# A nanobody at the strands and loops of a MoaF-like domain

An exposed phenylalanine on a beta strand marked the site, amid methionines, tyrosines and loops carrying charged side chains. It belonged to the target, a MoaF-like domain-containing protein from Pseudomonadota, and the binder was a nanobody. Every structure here was predicted, and every outcome came from comparing modelled interfaces, with nothing measured.

Target sequence: MNQIDLFPYAGRSFVVNYGGDLVFRNTYADDGTTVTAEFLQGPQKGARMTVPFKWTALEGGFHLLSWQEKDKSTVVHCDNFEAKTTRSFYTMMDGSFYVMSGTISE

Starting nanobody: EVQLVESGGGVVQPGRSLRLSCAASGFTISSSSMHWVRQAPGKGLEWIGNIGKDGSTYYNPSLKSLVTISRDDSTNTLYLQMNSLRAEDTAIYYCARGPSSFLGLSVSFLHYWGKGTLVTVSS

In silico complex, binder last:
Amino acid sequence: MNQIDLFPYAGRSFVVNYGGDLVFRNTYADDGTTVTAEFLQGPQKGARMTVPFKWTALEGGFHLLSWQEKDKSTVVHCDNFEAKTTRSFYTMMDGSFYVMSGTISE
Amino acid sequence: EVQLVESGGGVVQPGRSLRLSCAASGFTISSSSMHWVRQAPGKGLEWIGNIGKDGSTYYNPSLKSLVTISRDDSTNTLYLQMNSLRAEDTAIYYCARGPSSFLGLSVSFLHYWGKGTLVTVSS
Repeated sequence: MNQIDLFPYAGRSFVVNYGGDLVFRNTYADDGTTVTAEFLQGPQKGARMTVPFKWTALEGGFHLLSWQEKDKSTVVHCDNFEAKTTRSFYTMMDGSFYVMSGTISE
Repeated sequence: EVQLVESGGGVVQPGRSLRLSCAASGFTISSSSMHWVRQAPGKGLEWIGNIGKDGSTYYNPSLKSLVTISRDDSTNTLYLQMNSLRAEDTAIYYCARGPSSFLGLSVSFLHYWGKGTLVTVSS
């Protein structure tokens, strides 16, 4: 879809829980162009990152969100904010690849 | 045979500065994300920050103004500069090797650790 639409969840924050210490607060900027992720658990609690992201709406309330980190690691989320589910695909620059499933809450 | 050996710990007075070193062997330090993590007595692990393969640094926001991470590729050594030390900075300080990504900040992804060096901040 086209990137001139405002991200439907702009200005909102969500807790994304993949289990263990992989629990994050994801905050979407009011202009819908950046996301800030913050570790909520574990020794890295409070560590955070802000990146621009791209998104596309899909059928059934799903959204694909994608971004690159500064080191060019690439992340794709398949999120349903209403069903409160996420599946995240994370490719790191050393070639490591992770698929993580989790929940979304407010 | 990856090895990480921290040094430079000891007793220091509050308000002073201290530089810790981490000598790496078995790999080239610039090929990985390198991290500093500390553990105060009776507390859990606290991530301090990292330096990525490209030299970019990220820090725990609560410590950002107090610490600097750097490395010297010619000596394969990681450094932690700590300023304005306080009693609450008393801890065992570890260096660790992990992936360069944000997800790699999780201790679950730091598979190689040194034995640590004790820093005691006391009068």

Residues are numbered sequentially along each chain, not by an antibody scheme. In the starting model, the nanobody's CDR3 loop covered that phenylalanine, target Phe39, while CDR2 met target Lys70 and the framework leaned against target Pro43. Each design was made from the running best and compared with it.

## The middle of CDR3 and the target's strands

Phe102Asp made the nanobody a far poorer predicted binder. Its Phe102 had nestled among target Phe24, Ala37, Phe39, Ala47, Arg48 and Met49, with backbone hydrogen bonds involving target Glu69 and Tyr90. The variant could not be placed reliably, plausibly because a short, charged side chain gives up water in such a greasy pocket and gets little back.

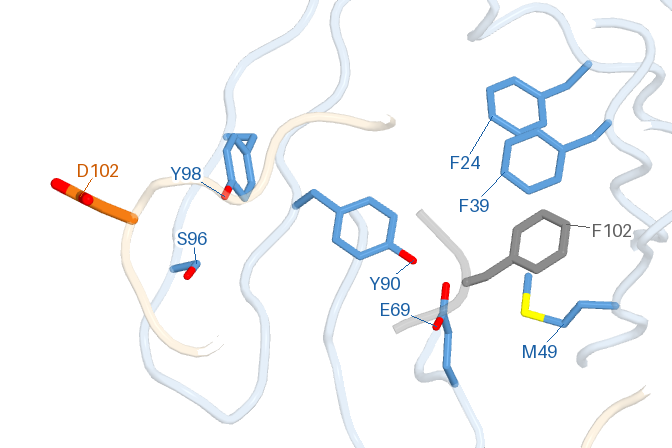
Phe102Asp laid onto the earlier design's pose, with the old side chain gray, the new one orange and target residues, including Phe24, Phe39 and Met49, blue. Throughout, dashed lines are the polar contacts of just the one model drawn; the discussion ignores those that don't recur across predictions.

Phe102Val brought a large predicted loss, and no dependable binding arrangement emerged. Valine is hydrophobic but probably too short to span the space from target Phe24 to Met49 as the ring had. Being nonpolar was apparently not enough.

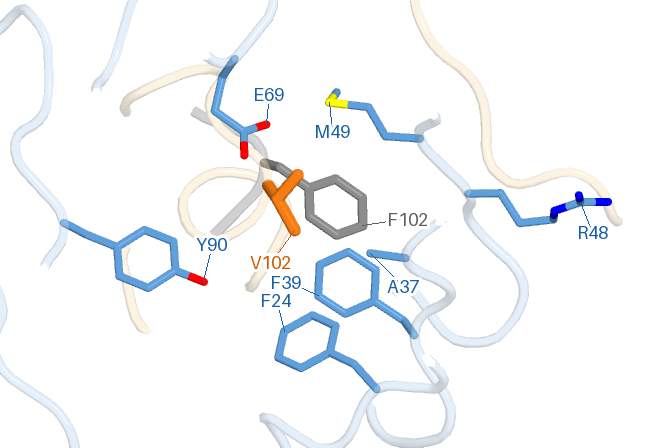
Phe102Val among target Phe24, Ala37, Phe39 and Met49.

With Leu103Trp, predicted affinity stayed about the same. The leucine had touched target Leu22, Tyr90, Met92 and Met100. Tryptophan kept target Tyr90 and Met100, lost the backbone hydrogen bond to that tyrosine, and reached target Tyr18, Phe24 and Ser88, while binder Leu105 picked up target Gln44. The larger ring seemed to trade one set of neighbours for an equivalent set, and the starting design remained the running best.

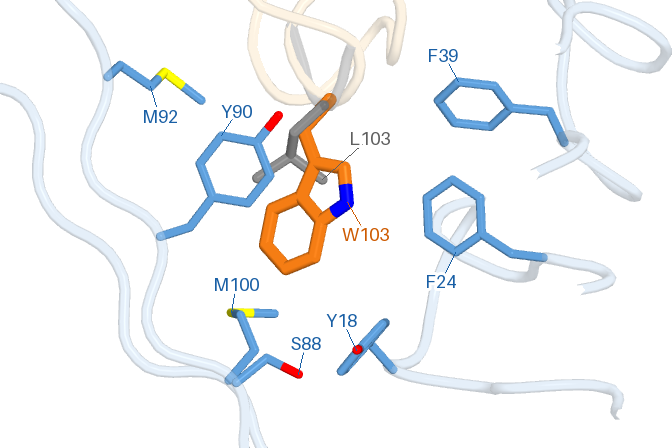
Leu103Trp with target Tyr18, Phe24, Ser88, Tyr90 and Met100.

The design combining Ser101Tyr and Leu105Met was predicted to bind worse. Binder Ser101 had rested against target Tyr90 and Met92, and binder Leu105 against target Phe39, but the new contacts were too uncertain to read. A tyrosine may have crowded the serine's space, although the loss could not be assigned to either substitution alone.

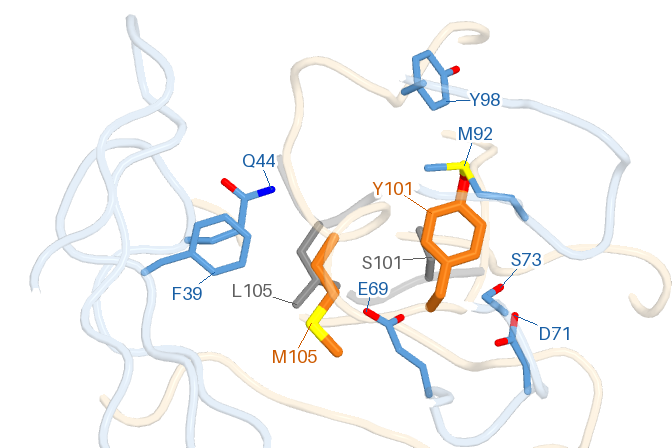
Ser101Tyr and Leu105Met near target Phe39, Gln44, Glu69 and Met92.

## CDR2 and the target's loops

Under Lys53Ile, the modelled interface improved. The lysine in CDR2 had made no consistent contact, whereas isoleucine lay against target Met93, a natural partner for a branched hydrocarbon. Target Asp71 also gained a contact with binder Asp54 and a hydrogen bond with binder Ser100, so some of the benefit may have been indirect. This design became the running best.

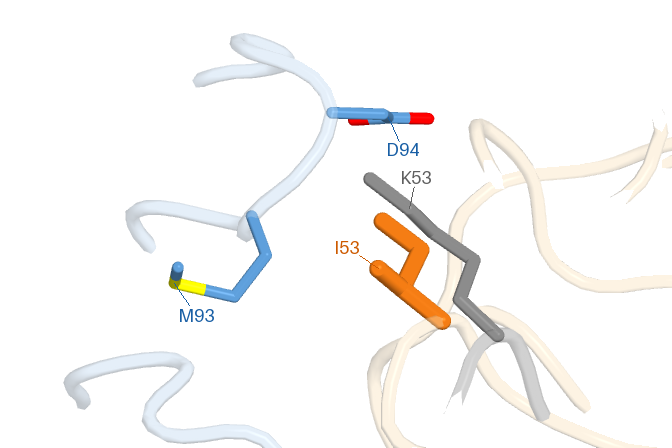
Lys53Ile beside target Met93 and Asp94.

## Along the CDR3 loop

Phe102Val, now alongside Ile53, gave much lower predicted affinity. The phenylalanine had still occupied the pocket around target Phe24, Phe39 and Met49, and without it the nanobody had no convincing placement. The added CDR2 contact evidently could not make up for the missing ring.

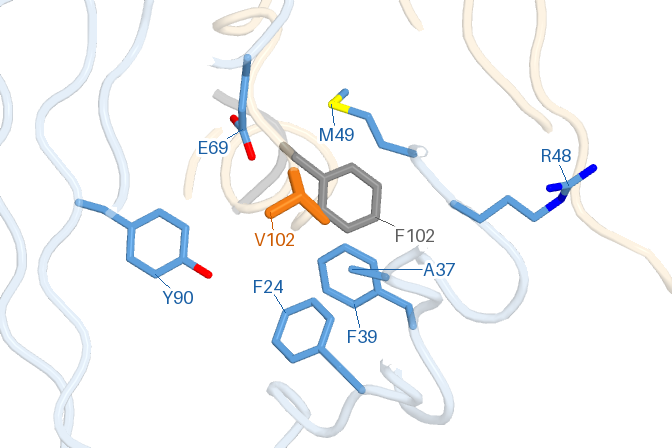
Phe102Val with target Phe24, Phe39, Arg48 and Met49.

Ser100Tyr produced a poorer predicted binder. The serine had been hydrogen-bonded to target Asp71, and the variant's position on the target was unresolved. Tyrosine also carries a hydroxyl, but at the end of a long, rigid side chain that probably could not offer it in the same place.

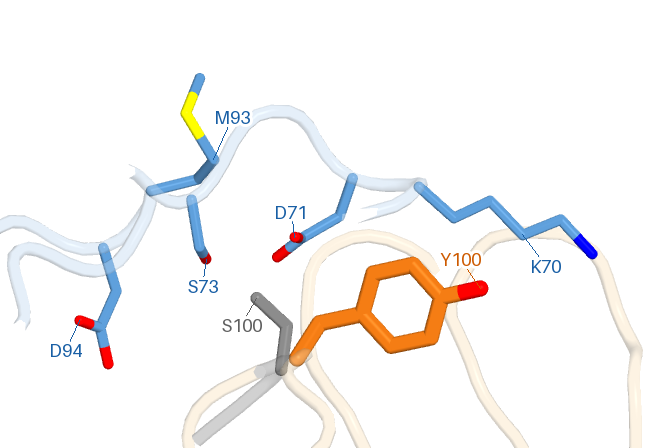
Ser100Tyr near target Lys70, Asp71, Met93 and Asp94.

With Pro99Gly, the modelled interface deteriorated sharply. Proline had pressed against target Met92, and the glycine variant yielded no trustworthy pose. Proline restricts the backbone while glycine frees it, so the substitution may have loosened CDR3 as well as removing a nonpolar contact.

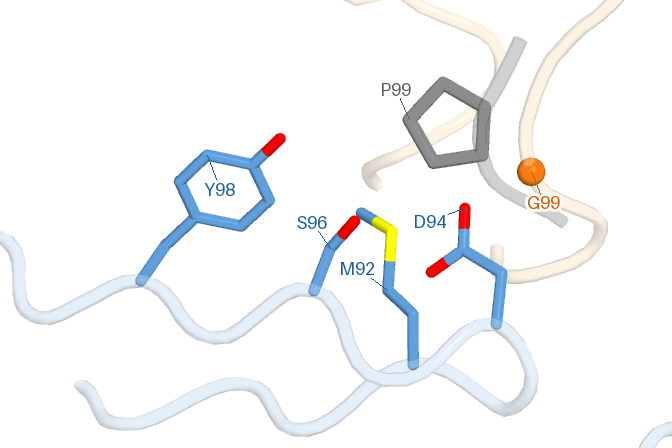
Pro99Gly beside target Met92, Asp94, Ser96 and Tyr98.

Ser101Leu was a predicted loss. Serine had touched target Met92, which might seem a good neighbour for leucine, yet the variant could not be positioned with confidence. Together with the earlier design carrying tyrosine here, this suggested that binder position 101 had little room for bulk.

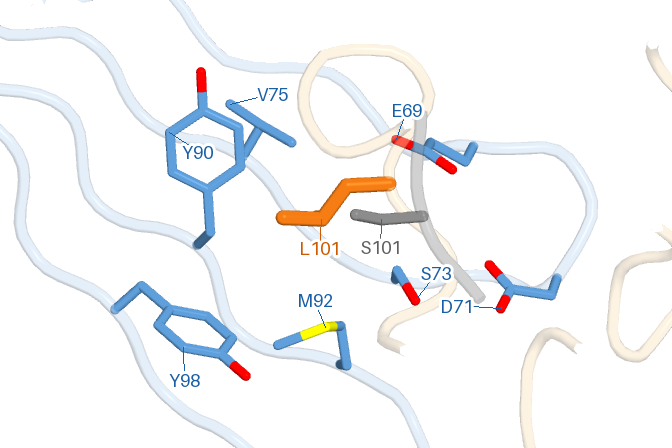
Ser101Leu among target Glu69, Asp71, Ser73, Tyr90 and Met92.

Ser106Met lowered predicted affinity. Serine had touched target Phe39, and methionine kept that contact while adding target Asp21, Leu22 and Gln44. Elsewhere, however, binder Trp47, Ile53 and Asp54 lost their respective contacts with target Pro43, Met93 and Asp71. The longer side chain may have gained local contact by shifting the rest of the nanobody, and the running best still carried only Lys53Ile.

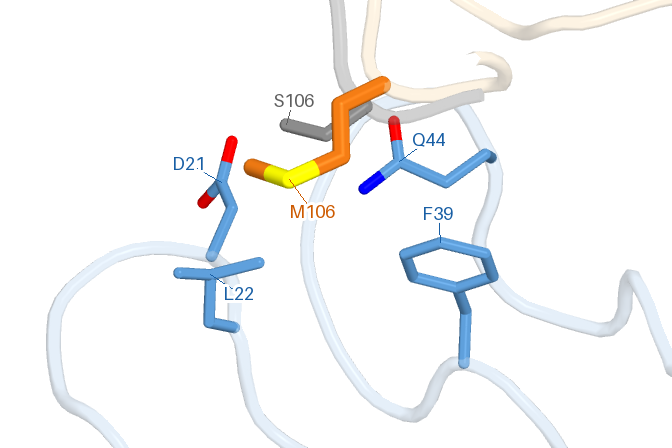
Ser106Met with target Asp21, Leu22, Phe39 and Gln44.

## The CDR2 flank and the polar rim

Tyr58Phe left predicted affinity essentially unchanged and was not kept. The tyrosine had touched target Met49, whereas phenylalanine met target Ala47. Binder Ser100 gained packing against target Asp71, but binder Ile53, Asp54 and Ser56 lost contacts with the target's loops. On balance, the hydroxyl appeared dispensable.

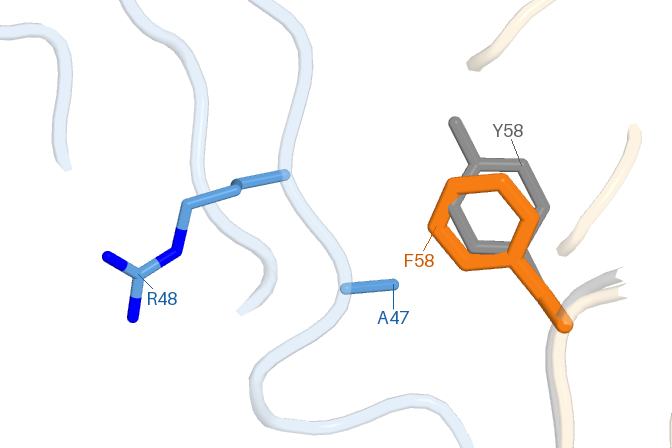
Tyr58Phe near target Ala47 and Arg48, with the old binder laid onto the new pose.

The Tyr58Trp design was predicted to bind about as well as the running best, which stayed in place. This ring also exchanged target Met49 for Ala47. Binder Asp54 formed a salt bridge with target Lys70 and binder Leu105 reached target Gln44, while binder Leu45, Trp47 and Ile53 let go of target Pro43, Ala47 and Met93, respectively. The changes seemed to cancel, suggesting little preference among aromatic rings here.

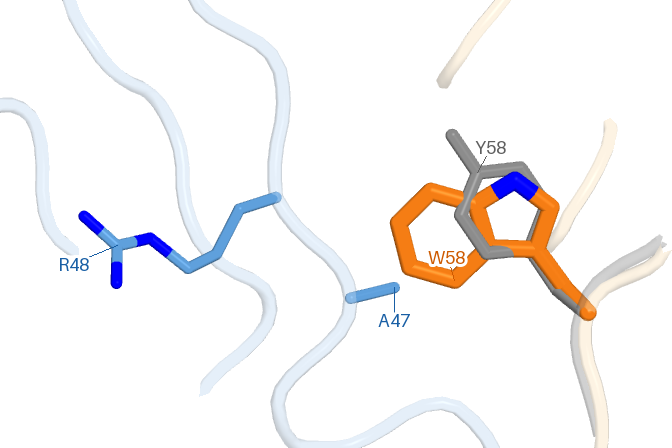
Tyr58Trp beside target Ala47 and Arg48, with the old binder laid onto the new pose.

Together, Tyr58Glu and Ser101Gly made a better predicted binder. Glutamate gave up the tyrosine's contact with target Met49 and only grazed target Arg48. Glycine, replacing a serine that had rested on target Met92, just brushed that residue and target Glu69, Asp71 and Ser73. Nearby, binder Ser100 gained packing and a backbone hydrogen bond with target Asp94, and binder Leu103 reached target Tyr98, although binder Pro99 left target Met92.

Glycine may have let CDR3 settle differently, and glutamate may have complemented the arginine's positive charge. Neither was tested alone, so the credit belonged to the pair. Both joined Ile53 in the running best.

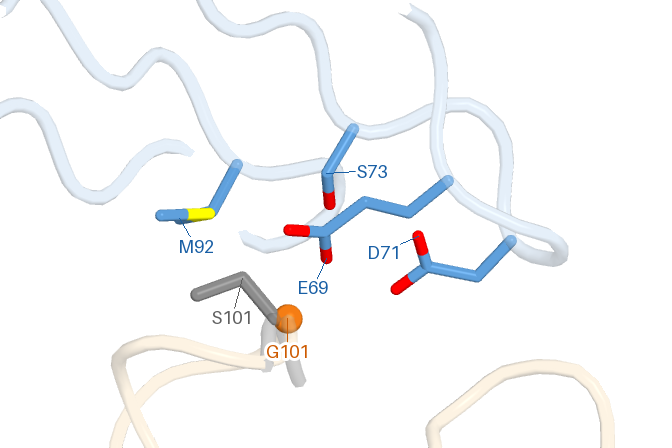
Ser101Gly with target Glu69, Asp71, Ser73 and Met92.

## The hydrophobic face beneath CDR3

Phe102Met with Leu103Val was predicted to bind far worse and gave no reliable complex. The phenylalanine had filled its pocket beside target Phe39, while the leucine had covered target Leu22, Tyr90, Met92, Tyr98 and Met100. A flexible chain and a shorter branch probably filled this surface less well. Earlier designs made loss of the ring a likely cause, but the two effects were not separated.

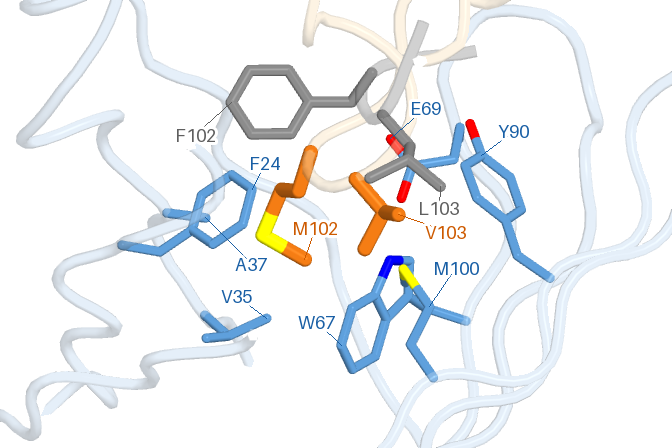
Phe102Met and Leu103Val among target Phe24, Ala37, Trp67, Tyr90 and Met100.

Leu103Ile brought a predicted gain and was carried into the running best. Isoleucine retained target Leu22, Tyr90, Tyr98 and Met100 and exchanged target Met92 for Phe24, while binder Leu105 added target Gln44. Leucine and isoleucine are the same size and differ in where they branch, so the likely advantage was a closer match in shape.

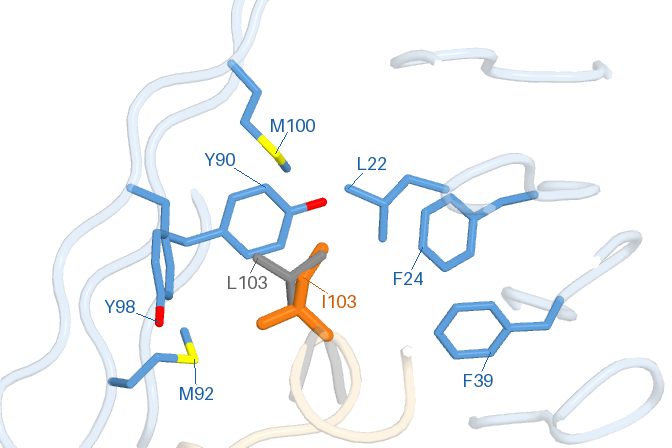
Leu103Ile against target Leu22, Phe24, Tyr90, Tyr98 and Met100.

After Phe109Ile, the modelled interface deteriorated greatly. The ring had lain against target Leu22 and Tyr98, but isoleucine only skimmed the tyrosine. Binder Ile103 also lost target Phe24, and a new hydrogen bond from binder Ser100 to the backbone of target Met93 did not compensate. This position seemed to need the reach and flat face of its phenylalanine, which was retained.

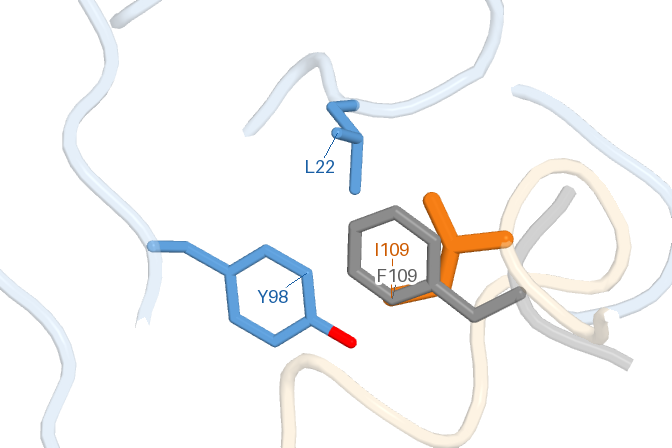
Phe109Ile beside target Leu22 and Tyr98.

Phe102Glu resulted in a far poorer predicted binder, with no credible placement on the target. Glutamate reaches further than aspartate, but it would still put a charge where the ring had met target Phe24, Phe39 and Met49. Repulsion from target Glu69 may have added to the cost.

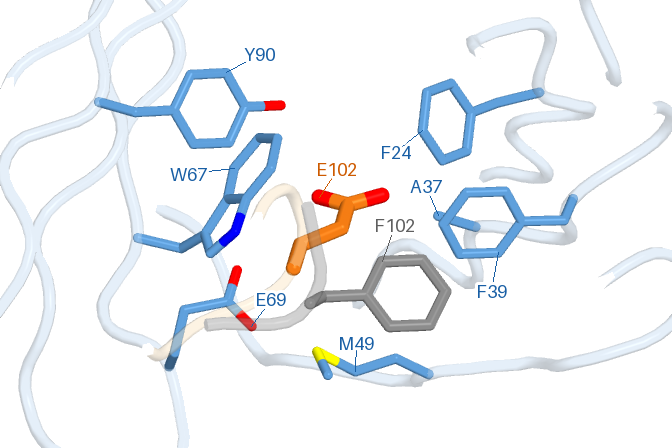
Phe102Glu among target Phe24, Phe39, Met49 and Glu69.

## The whole interface

The best design overall carried Lys53Ile, Tyr58Glu, Ser101Gly and Leu103Ile. It was predicted to bind far better than the starting nanobody, and its interface was modelled with moderate confidence.

Final nanobody: EVQLVESGGGVVQPGRSLRLSCAASGFTISSSSMHWVRQAPGKGLEWIGNIGIDGSTEYNPSLKSLVTISRDDSTNTLYLQMNSLRAEDTAIYYCARGPSGFIGLSVSFLHYWGKGTLVTVSS

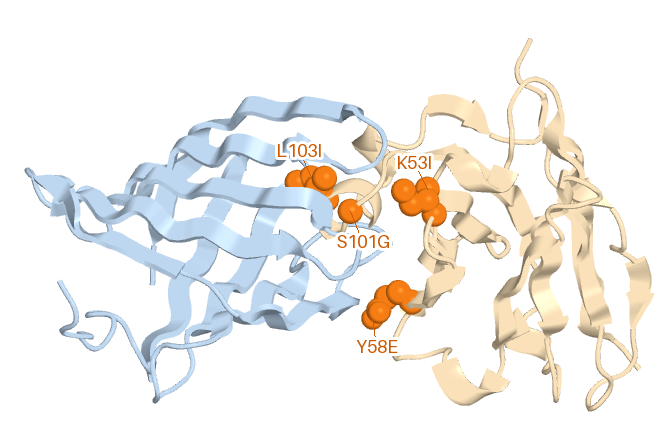
The whole final complex, with the target pale blue, the binder pale orange and the side chains that differ from the start as orange spheres.

Above all, the predictions favored a CDR3 that fitted the target's hydrophobic strands. That meant binder Phe102 in the pocket around target Phe24, Phe39 and Met49, and binder Phe109 against target Leu22 and Tyr98. At binder position 103, isoleucine was preferred to leucine, while tryptophan's extra bulk offered no advantage.

Around that core, they favored a binder with proline at 99, a small hydrogen-bonding residue at 100, small side chains at 101 and 106, and a nonpolar residue at 53 facing target Met93. Binder position 58 was tolerant, accepting different aromatic rings and, alongside Gly101, glutamate. The changes to avoid in the binder were acidic or smaller side chains at 102, loss of the ring at 109, glycine at 99, and added bulk at 100, 101 or 106, even where it made new local contacts.